Student: An arginine projects from a helix at the heart of this site, with hydrophobic residues nearby and lysines in the neighbouring loops. The target is a high mobility group protein from Plasmodiidae, possibly just one domain of it, and the binder is a nanobody.

The target sequence is MYIYYILSSVLYMSSYIFYEFVSKQIDKMATKTQKKVIKKQNKKKKKDPLAPKRALSAYMFYVKDKRLEIIQERPELAKEVAQVGKLIGEAWGQLTPAQKAPYEKKAELDKVRYSKEIEEYRKTKE

The starting nanobody is QVQLQESGGGLVQAGGSLRLSCAASGSDFYIDEMGWYRQAPGKQREFVAISTDERTVYAGSVKGRFTISRDNAKNTVYLQMNSLEPEDTAVYYCNVLDDLKLYWGQGTQVTVSA

Here is the predicted structure of the unmutated complex.
Amino acid sequence: MYIYYILSSVLYMSSYIFYEFVSKQIDKMATKTQKKVIKKQNKKKKKDPLAPKRALSAYMFYVKDKRLEIIQERPELAKEVAQVGKLIGEAWGQLTPAQKAPYEKKAELDKVRYSKEIEEYRKTKE
Amino acid sequence: QVQLQESGGGLVQAGGSLRLSCAASGSDFYIDEMGWYRQAPGKQREFVAISTDERTVYAGSVKGRFTISRDNAKNTVYLQMNSLEPEDTAVYYCNVLDDLKLYWGQGTQVTVSA
């Protein structure tokens, strides 16, 4: 009887330790799933087809314009996205404030567009 | 994941016309840059036409004969090819630029007979 009680107590403690271990694994899995969901939500926030496009910077308006200008002059670069991006970044850094001004104006107008669209979007989502 | 489906290729006589279509699906963002490239047998894939919302560009060899256009409601890009020459014979690939990556269709064969 005494030996049976001791063995029962050890089996009970082992079951408790196993339960604690399983609970920790479930919490780890929940944390891992939460991290994965957060990553997907961040991607979906950026890719939500119902959400308005984020406002573009002056630099991004310049990139869009300059990329096609470069490809027109150097058609072999059309597939070289990284190389073209580097050329544009260098060219942007050399622009005067006056040369940047048209792109700054586009960016300011796009901030207004985004502010209006995001307000309307939030109303549809409560 | 962007998916592209080309159509409209085929066999045509020199001087003829074809219209290519490419529908894009699976993008979570509006696709601003769409285009057409081609690859002739034994040659590298080359730029043909690129369109954004604000401008288009053409390869010199097709300028004045080919016209790129878009239907943004359908996420579809078109290539109207007029005055076709045997040298236009190639596999034509639709592409898009999304998130700094180029995505390609499977291609559609265009064959221009003399």

How do they meet?

Tutor: Everything I say about structure and binding comes from computation, not measurement. Numbering runs sequentially along each chain, without an antibody scheme. That arginine is the target's R67, and it pairs with the binder's E33. CDR1 also reaches target K47, K53 and K64, while CDR2 lies along target L68, I71 and Q72. CDR3 and the framework cover the region around target A78, K79 and V81. Each change is made to the binder and judged against the incumbent, the best design so far.

Student: What happens with D32->F in CDR1?

Tutor: It is predicted to strengthen binding, and this design becomes the incumbent. D32 forms a salt bridge with target K64, whereas F32 rests against that lysine and target L56. The pose shifts: binder F29 leaves target K47, binder D28 pairs with it instead, and the backbone at S27 and D28 hydrogen-bonds to target K53 and R54. Covering nonpolar surface probably outweighs the lost charge pair, though the rearrangement may contribute too.

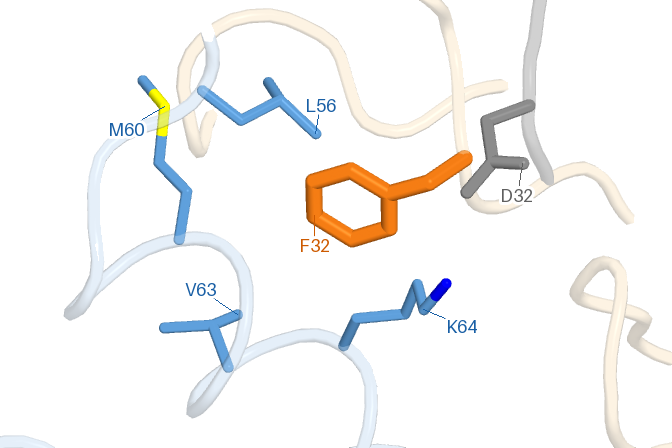
D32->F beside target L56, M60, V63 and K64, with the old side chain gray, the new one orange and target residues blue. Only one of the repeated predictions is pictured each time, with dashes for its possible hydrogen bonds; some don't hold up in repeat predictions, and the text doesn't count them.

Student: With F32 in place, what about S51->D in CDR2?

Tutor: Predicted affinity is lower. Neither side chain keeps a contact with the target, but binder D53 loses its salt bridge to target K64. The added charge may disturb the loop that positions D53.

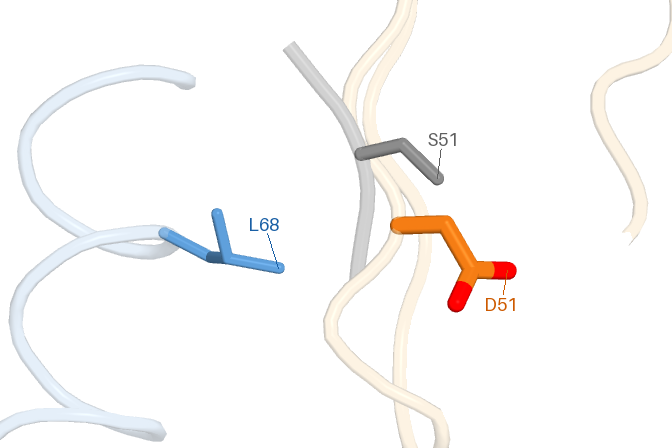
S51->D near target L68.

Student: And D28->W in CDR1?

Tutor: The modelled interface is about as good as before, so D28 stays. Tryptophan only grazes target K53, giving up the salt bridge to K47 and the backbone hydrogen bond to R54. In the shifted pose, binder Y30 meets target L56, F32 meets target M60, and E54 pairs with target K106, which may offset those losses.

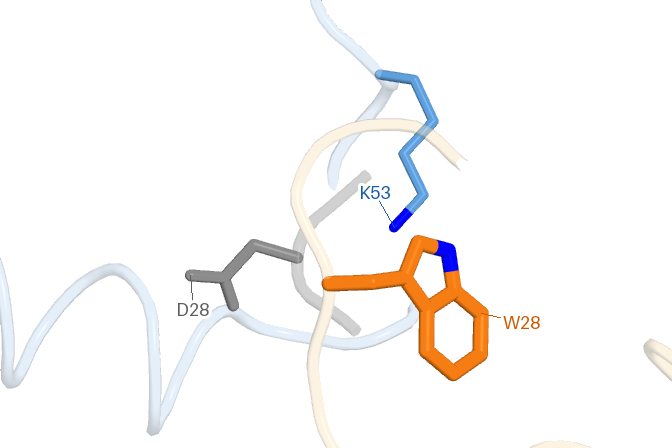
D28->W near target K53, with the old binder laid onto the new pose.

Student: What does L102->S do in CDR3?

Tutor: It is predicted to destabilize the complex. Leucine lies against target K79 and V81, while serine merely brushes V81. The polar contacts of binder S27 and D28 disappear as well. Serine seems too small and polar to cover this patch.

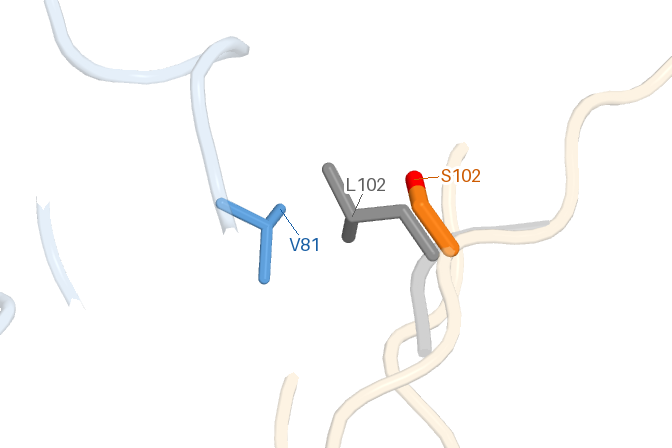
L102->S near target V81, with the old binder laid onto the new pose.

Student: And L102->I at the same position?

Tutor: The modelled interface deteriorates. Isoleucine holds target V81 but misses K79, the pose moves, and the same CDR1 contacts go. Since isoleucine is as large and hydrophobic as leucine, shape appears to matter.

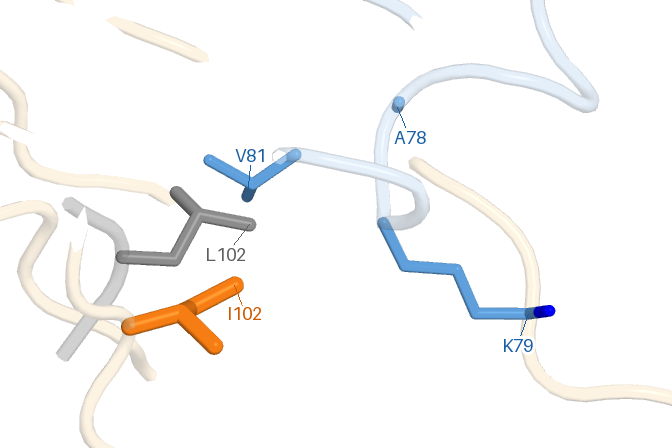
L102->I beside target A78, K79 and V81.

Student: How does T56->S in CDR2 fare?

Tutor: Predicted affinity is essentially unchanged. Both residues only skim target L68, so threonine's extra methyl group seems to contribute little. The incumbent keeps T56.

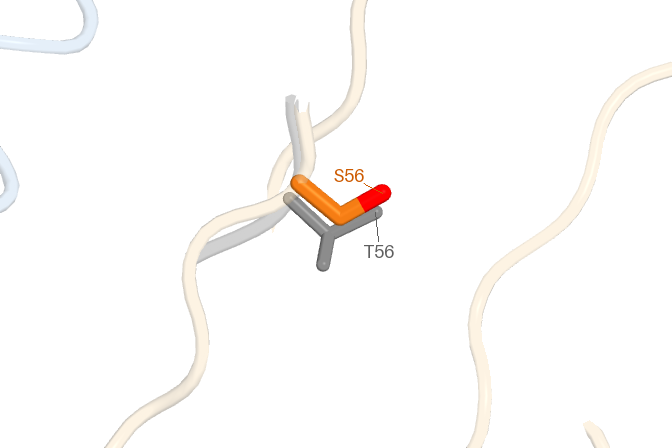
T56->S, with no target residue close enough to be drawn.

Student: What about F29->Y in CDR1?

Tutor: It makes no appreciable difference to predicted binding and is not kept. Either ring sits against target R54, L56 and M60, so there is apparently room for the hydroxyl. Elsewhere, binder Y37 loses its hydrogen bond to the backbone of target K79, and binder T52 leaves target L68, without evident cost.

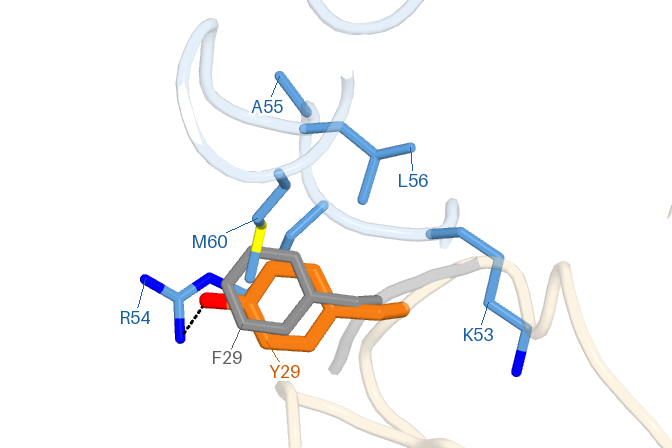
F29->Y among target K53, R54, A55, L56 and M60.

Student: And E54->D in CDR2?

Tutor: The complex is predicted to be about equally stable, and E54 remains. The glutamate lies near the like charge of target D65, while the shorter aspartate has no lasting target contact. Any relief from repulsion may be small, or cancelled by binder Y37 again losing its hydrogen bond.

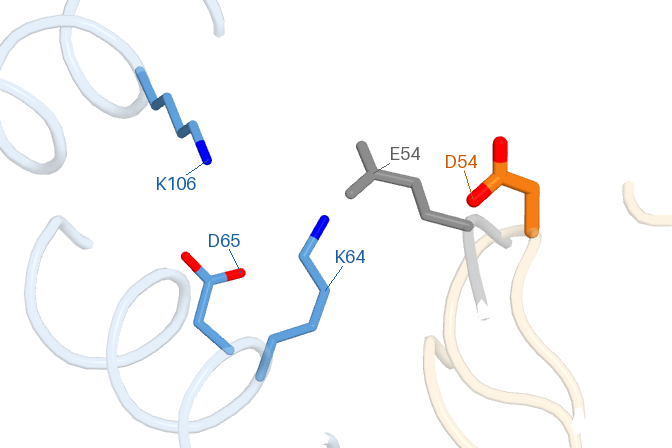
E54->D near target K64, D65 and K106.

Student: What comes of L97->T in CDR3?

Tutor: It is predicted to weaken binding greatly. In the incumbent, leucine makes only light contact with target V63 and R67, yet with threonine the binder has no reliably predicted placement. Such light contacts don't explain so large an effect. Leucine may fill space in the interface or support CDR3.

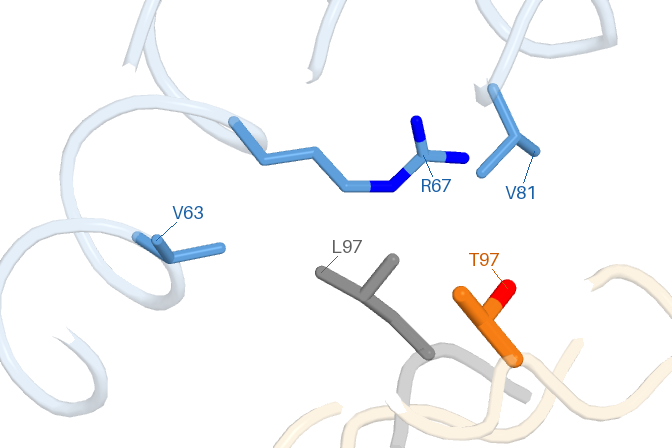
L97->T near target V63, R67 and V81.

Student: How about I50->N in CDR2?

Tutor: Predicted affinity stays about level, so I50 is retained. Isoleucine touches target L68 and I71, and asparagine keeps only I71. Binder F29 and L100 also lose touch with target M60 and Y59, respectively. Despite its hydrophobic neighbours, this position seems to tolerate a polar residue of similar size.

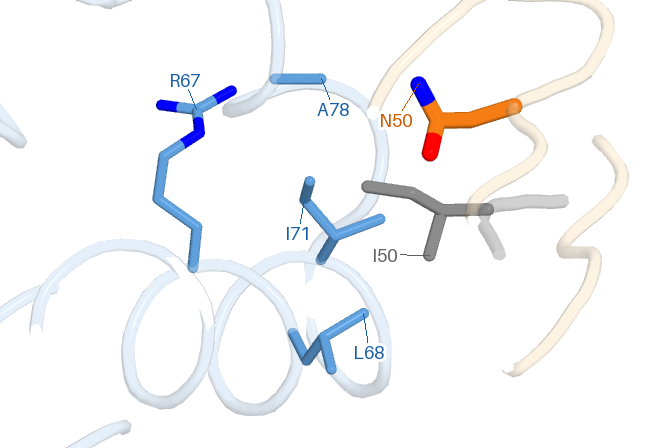
I50->N beside target R67, L68, I71 and A78.

Student: And Y30->D in CDR1?

Tutor: This one is predicted to destabilize the complex. Tyrosine grazes target K53 and L56, while aspartate settles against K53 without forming a salt bridge. Binder F29, I50 and L100 lose contacts with target M60, I71 and Y59, respectively. The cost may be indirect, but a nearby lysine evidently doesn't guarantee that an acid helps.

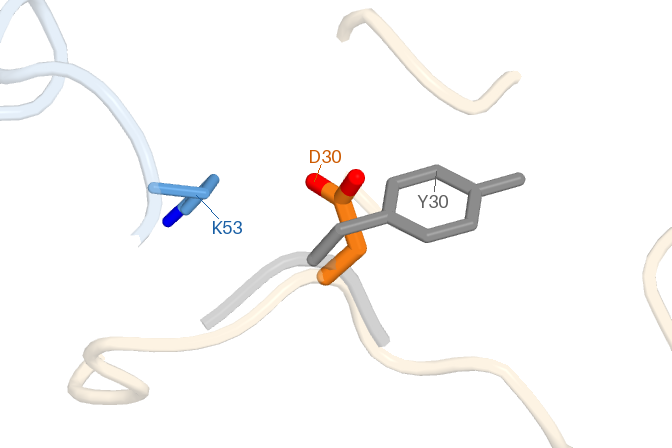
Y30->D near target K53.

Student: What is the result of D99->V in CDR3?

Tutor: Predicted affinity drops. Valine, like aspartate, scarcely reaches target M60, so the added hydrophobicity finds little to cover. The pose shifts, exchanging the polar contacts of binder S27 and D28 for packing by Y30 and F32. Aspartate may help shape CDR3, though the contacts don't settle that.

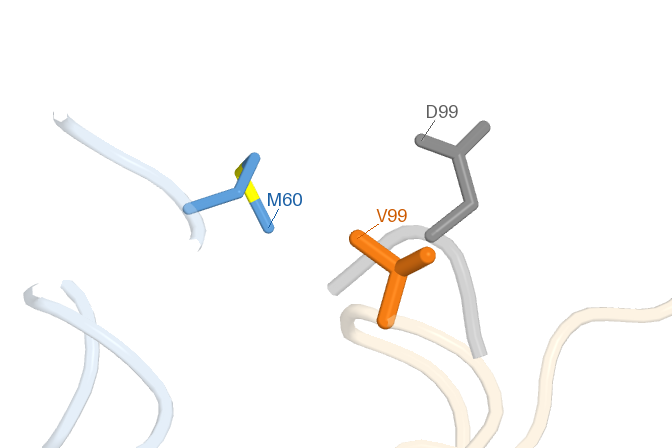
D99->V near target M60.

Student: Back at position 97, what about L97->A?

Tutor: The modelled interface deteriorates severely. Leucine's light contact with target V63 and R67 gives way to a complex whose arrangement is too uncertain to read. Alanine is nonpolar and threonine is polar, but both are smaller than leucine, which suggests that bulk matters here.

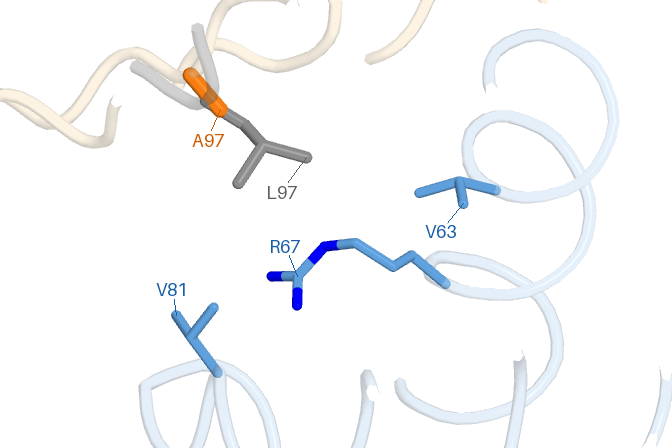
L97->A near target V63, R67 and V81, with the variant laid onto the earlier design's pose.

Student: And E33->D in CDR1?

Tutor: Predicted affinity is far lower. Glutamate forms a salt bridge with target R67 and also lies against R67 and L68. Aspartate, a methylene shorter, keeps the bridge but loses the packing. The charge alone appears insufficient without the reach.

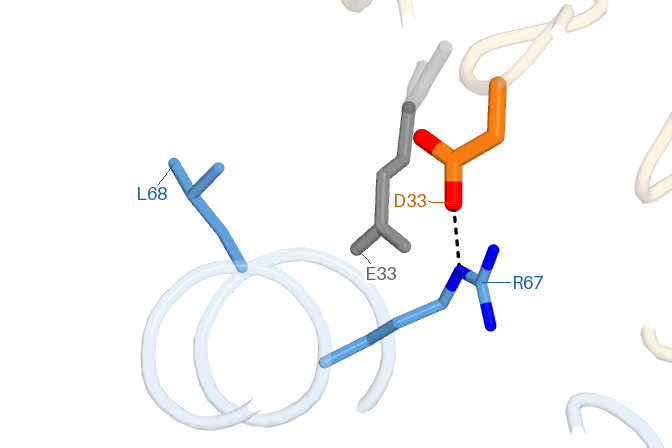
E33->D beside target R67 and L68.

Student: What does T52->I do in CDR2?

Tutor: It is predicted to stabilize the complex, and the new incumbent carries both F32 and I52. Threonine and isoleucine touch the same target residues, K64 and L68, and binder F29 actually loses contact with target M60. No new partner explains the gain. The larger, wholly nonpolar side chain probably fits better against the leucine and the lysine's hydrocarbon stem.

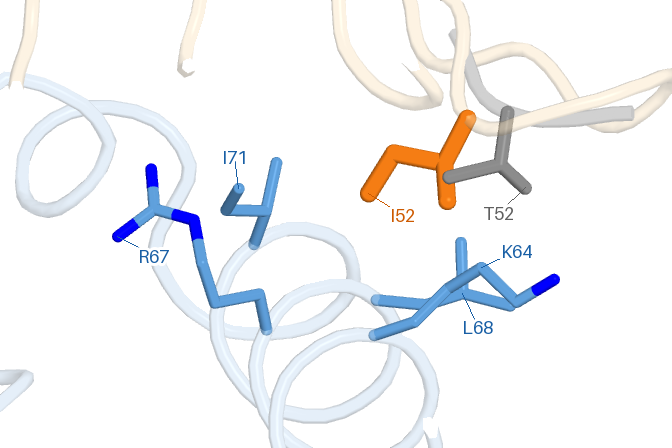
T52->I beside target K64, R67, L68 and I71.

Student: On that incumbent, how does F32->Y fare?

Tutor: The change is predicted to weaken binding. Phenylalanine now contacts target M60 and K64, whereas tyrosine keeps only K64, although binder F29 picks up M60. Since phenylalanine also outdoes aspartate here, this spot seems to prefer a ring with no polar group.

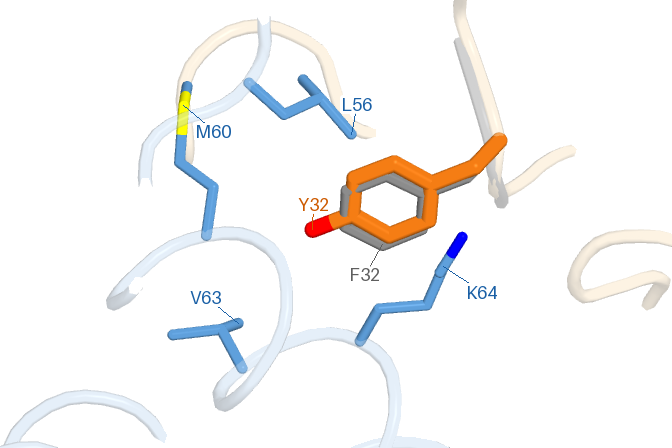
F32->Y beside target L56, M60, V63 and K64.

Student: And L102->D in CDR3?

Tutor: The modelled interface deteriorates. Aspartate touches target V81 but loses K79, forming no salt bridge with it. New packing by binder Y30 on target K53 and Y37 on target A78 doesn't compensate. Serine, isoleucine and aspartate all lose K79, so leucine's advantage is probably that it spans both K79 and V81.

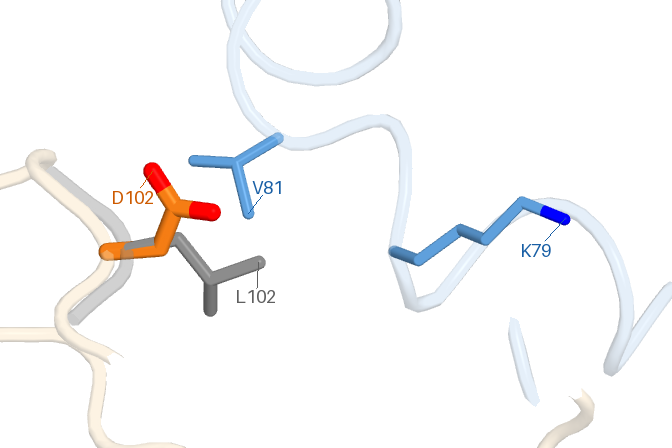
L102->D beside target K79 and V81.

Student: What about F29->Q in CDR1?

Tutor: Predicted binding is much the same, and F29 stays. Glutamine keeps the contact with target R54 but not L56, while binder D28 switches its salt bridge from target K47 to R54. With tyrosine also tolerated, this position looks permissive.

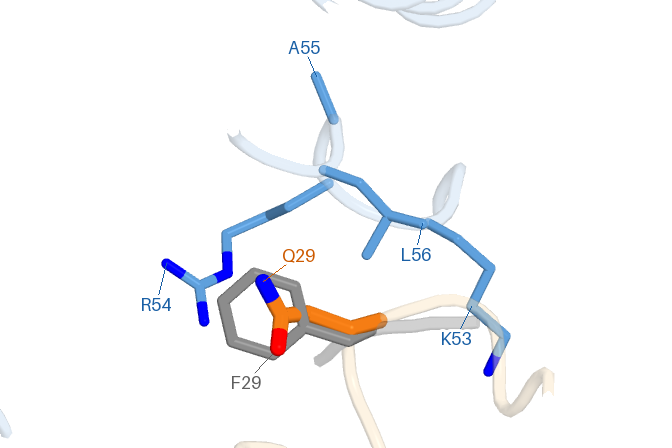
F29->Q near target K53, R54, A55 and L56.

Student: And E33->Y in CDR1?

Tutor: It is predicted to destabilize the complex markedly. Tyrosine lies against target R67 but cannot form the salt bridge. CDR1 gains some packing, while binder F47, V57 and L102 lose target P75, Q72 and K79, respectively. Aspartate offers charge without packing and tyrosine packing without charge, so the position appears to need both.

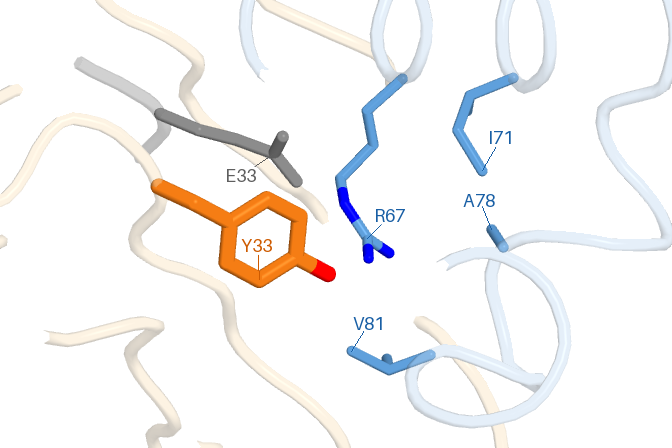
E33->Y beside target R67, I71, A78 and V81.

Student: Which design is best overall?

Tutor: The one with D32->F + T52->I. Its predicted affinity is far higher than that of the starting nanobody, and its interface is modelled with confidence.

Its sequence is QVQLQESGGGLVQAGGSLRLSCAASGSDFYIFEMGWYRQAPGKQREFVAISIDERTVYAGSVKGRFTISRDNAKNTVYLQMNSLEPEDTAVYYCNVLDDLKLYWGQGTQVTVSA

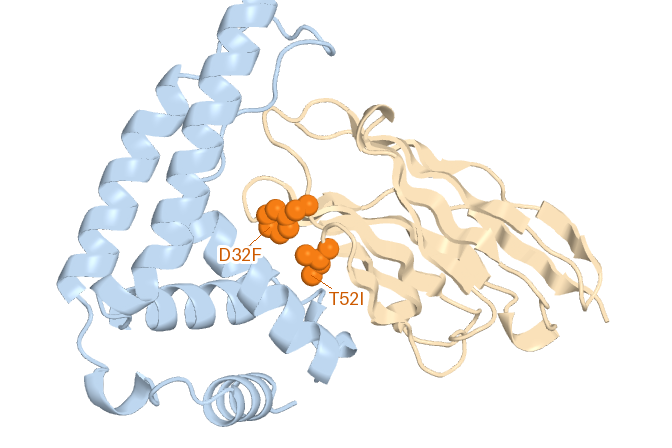
The whole final complex, with the target pale blue, the binder pale orange and the side chains that differ from the start as orange spheres.

Student: So what does this target want from a binder?

Tutor: The predictions favor a charge pair surrounded by well-fitted nonpolar side chains. Binder position 33 needs glutamate, to pair with target R67 and pack against it. Position 97 needs leucine's bulk, near target R67 and V81, and position 102 needs leucine's shape, across target K79 and V81. Phenylalanine at 32 covers target M60 and K64, and isoleucine at 52 covers K64 and L68, while binder D53 supplies a salt bridge to K64. The target's lysines thus serve as packing surfaces as well as charges.

Binder positions 28, 29, 50, 54 and 56 accept the substitutions tried, with no predicted gain. The predictions argue against shortening or neutralizing E33, shrinking L97, replacing L102 even with isoleucine, or putting a polar group at 32. They also disfavor aspartate at 30 or 51 and valine at 99, positions that hardly touch the target but may help hold the binding loops in place.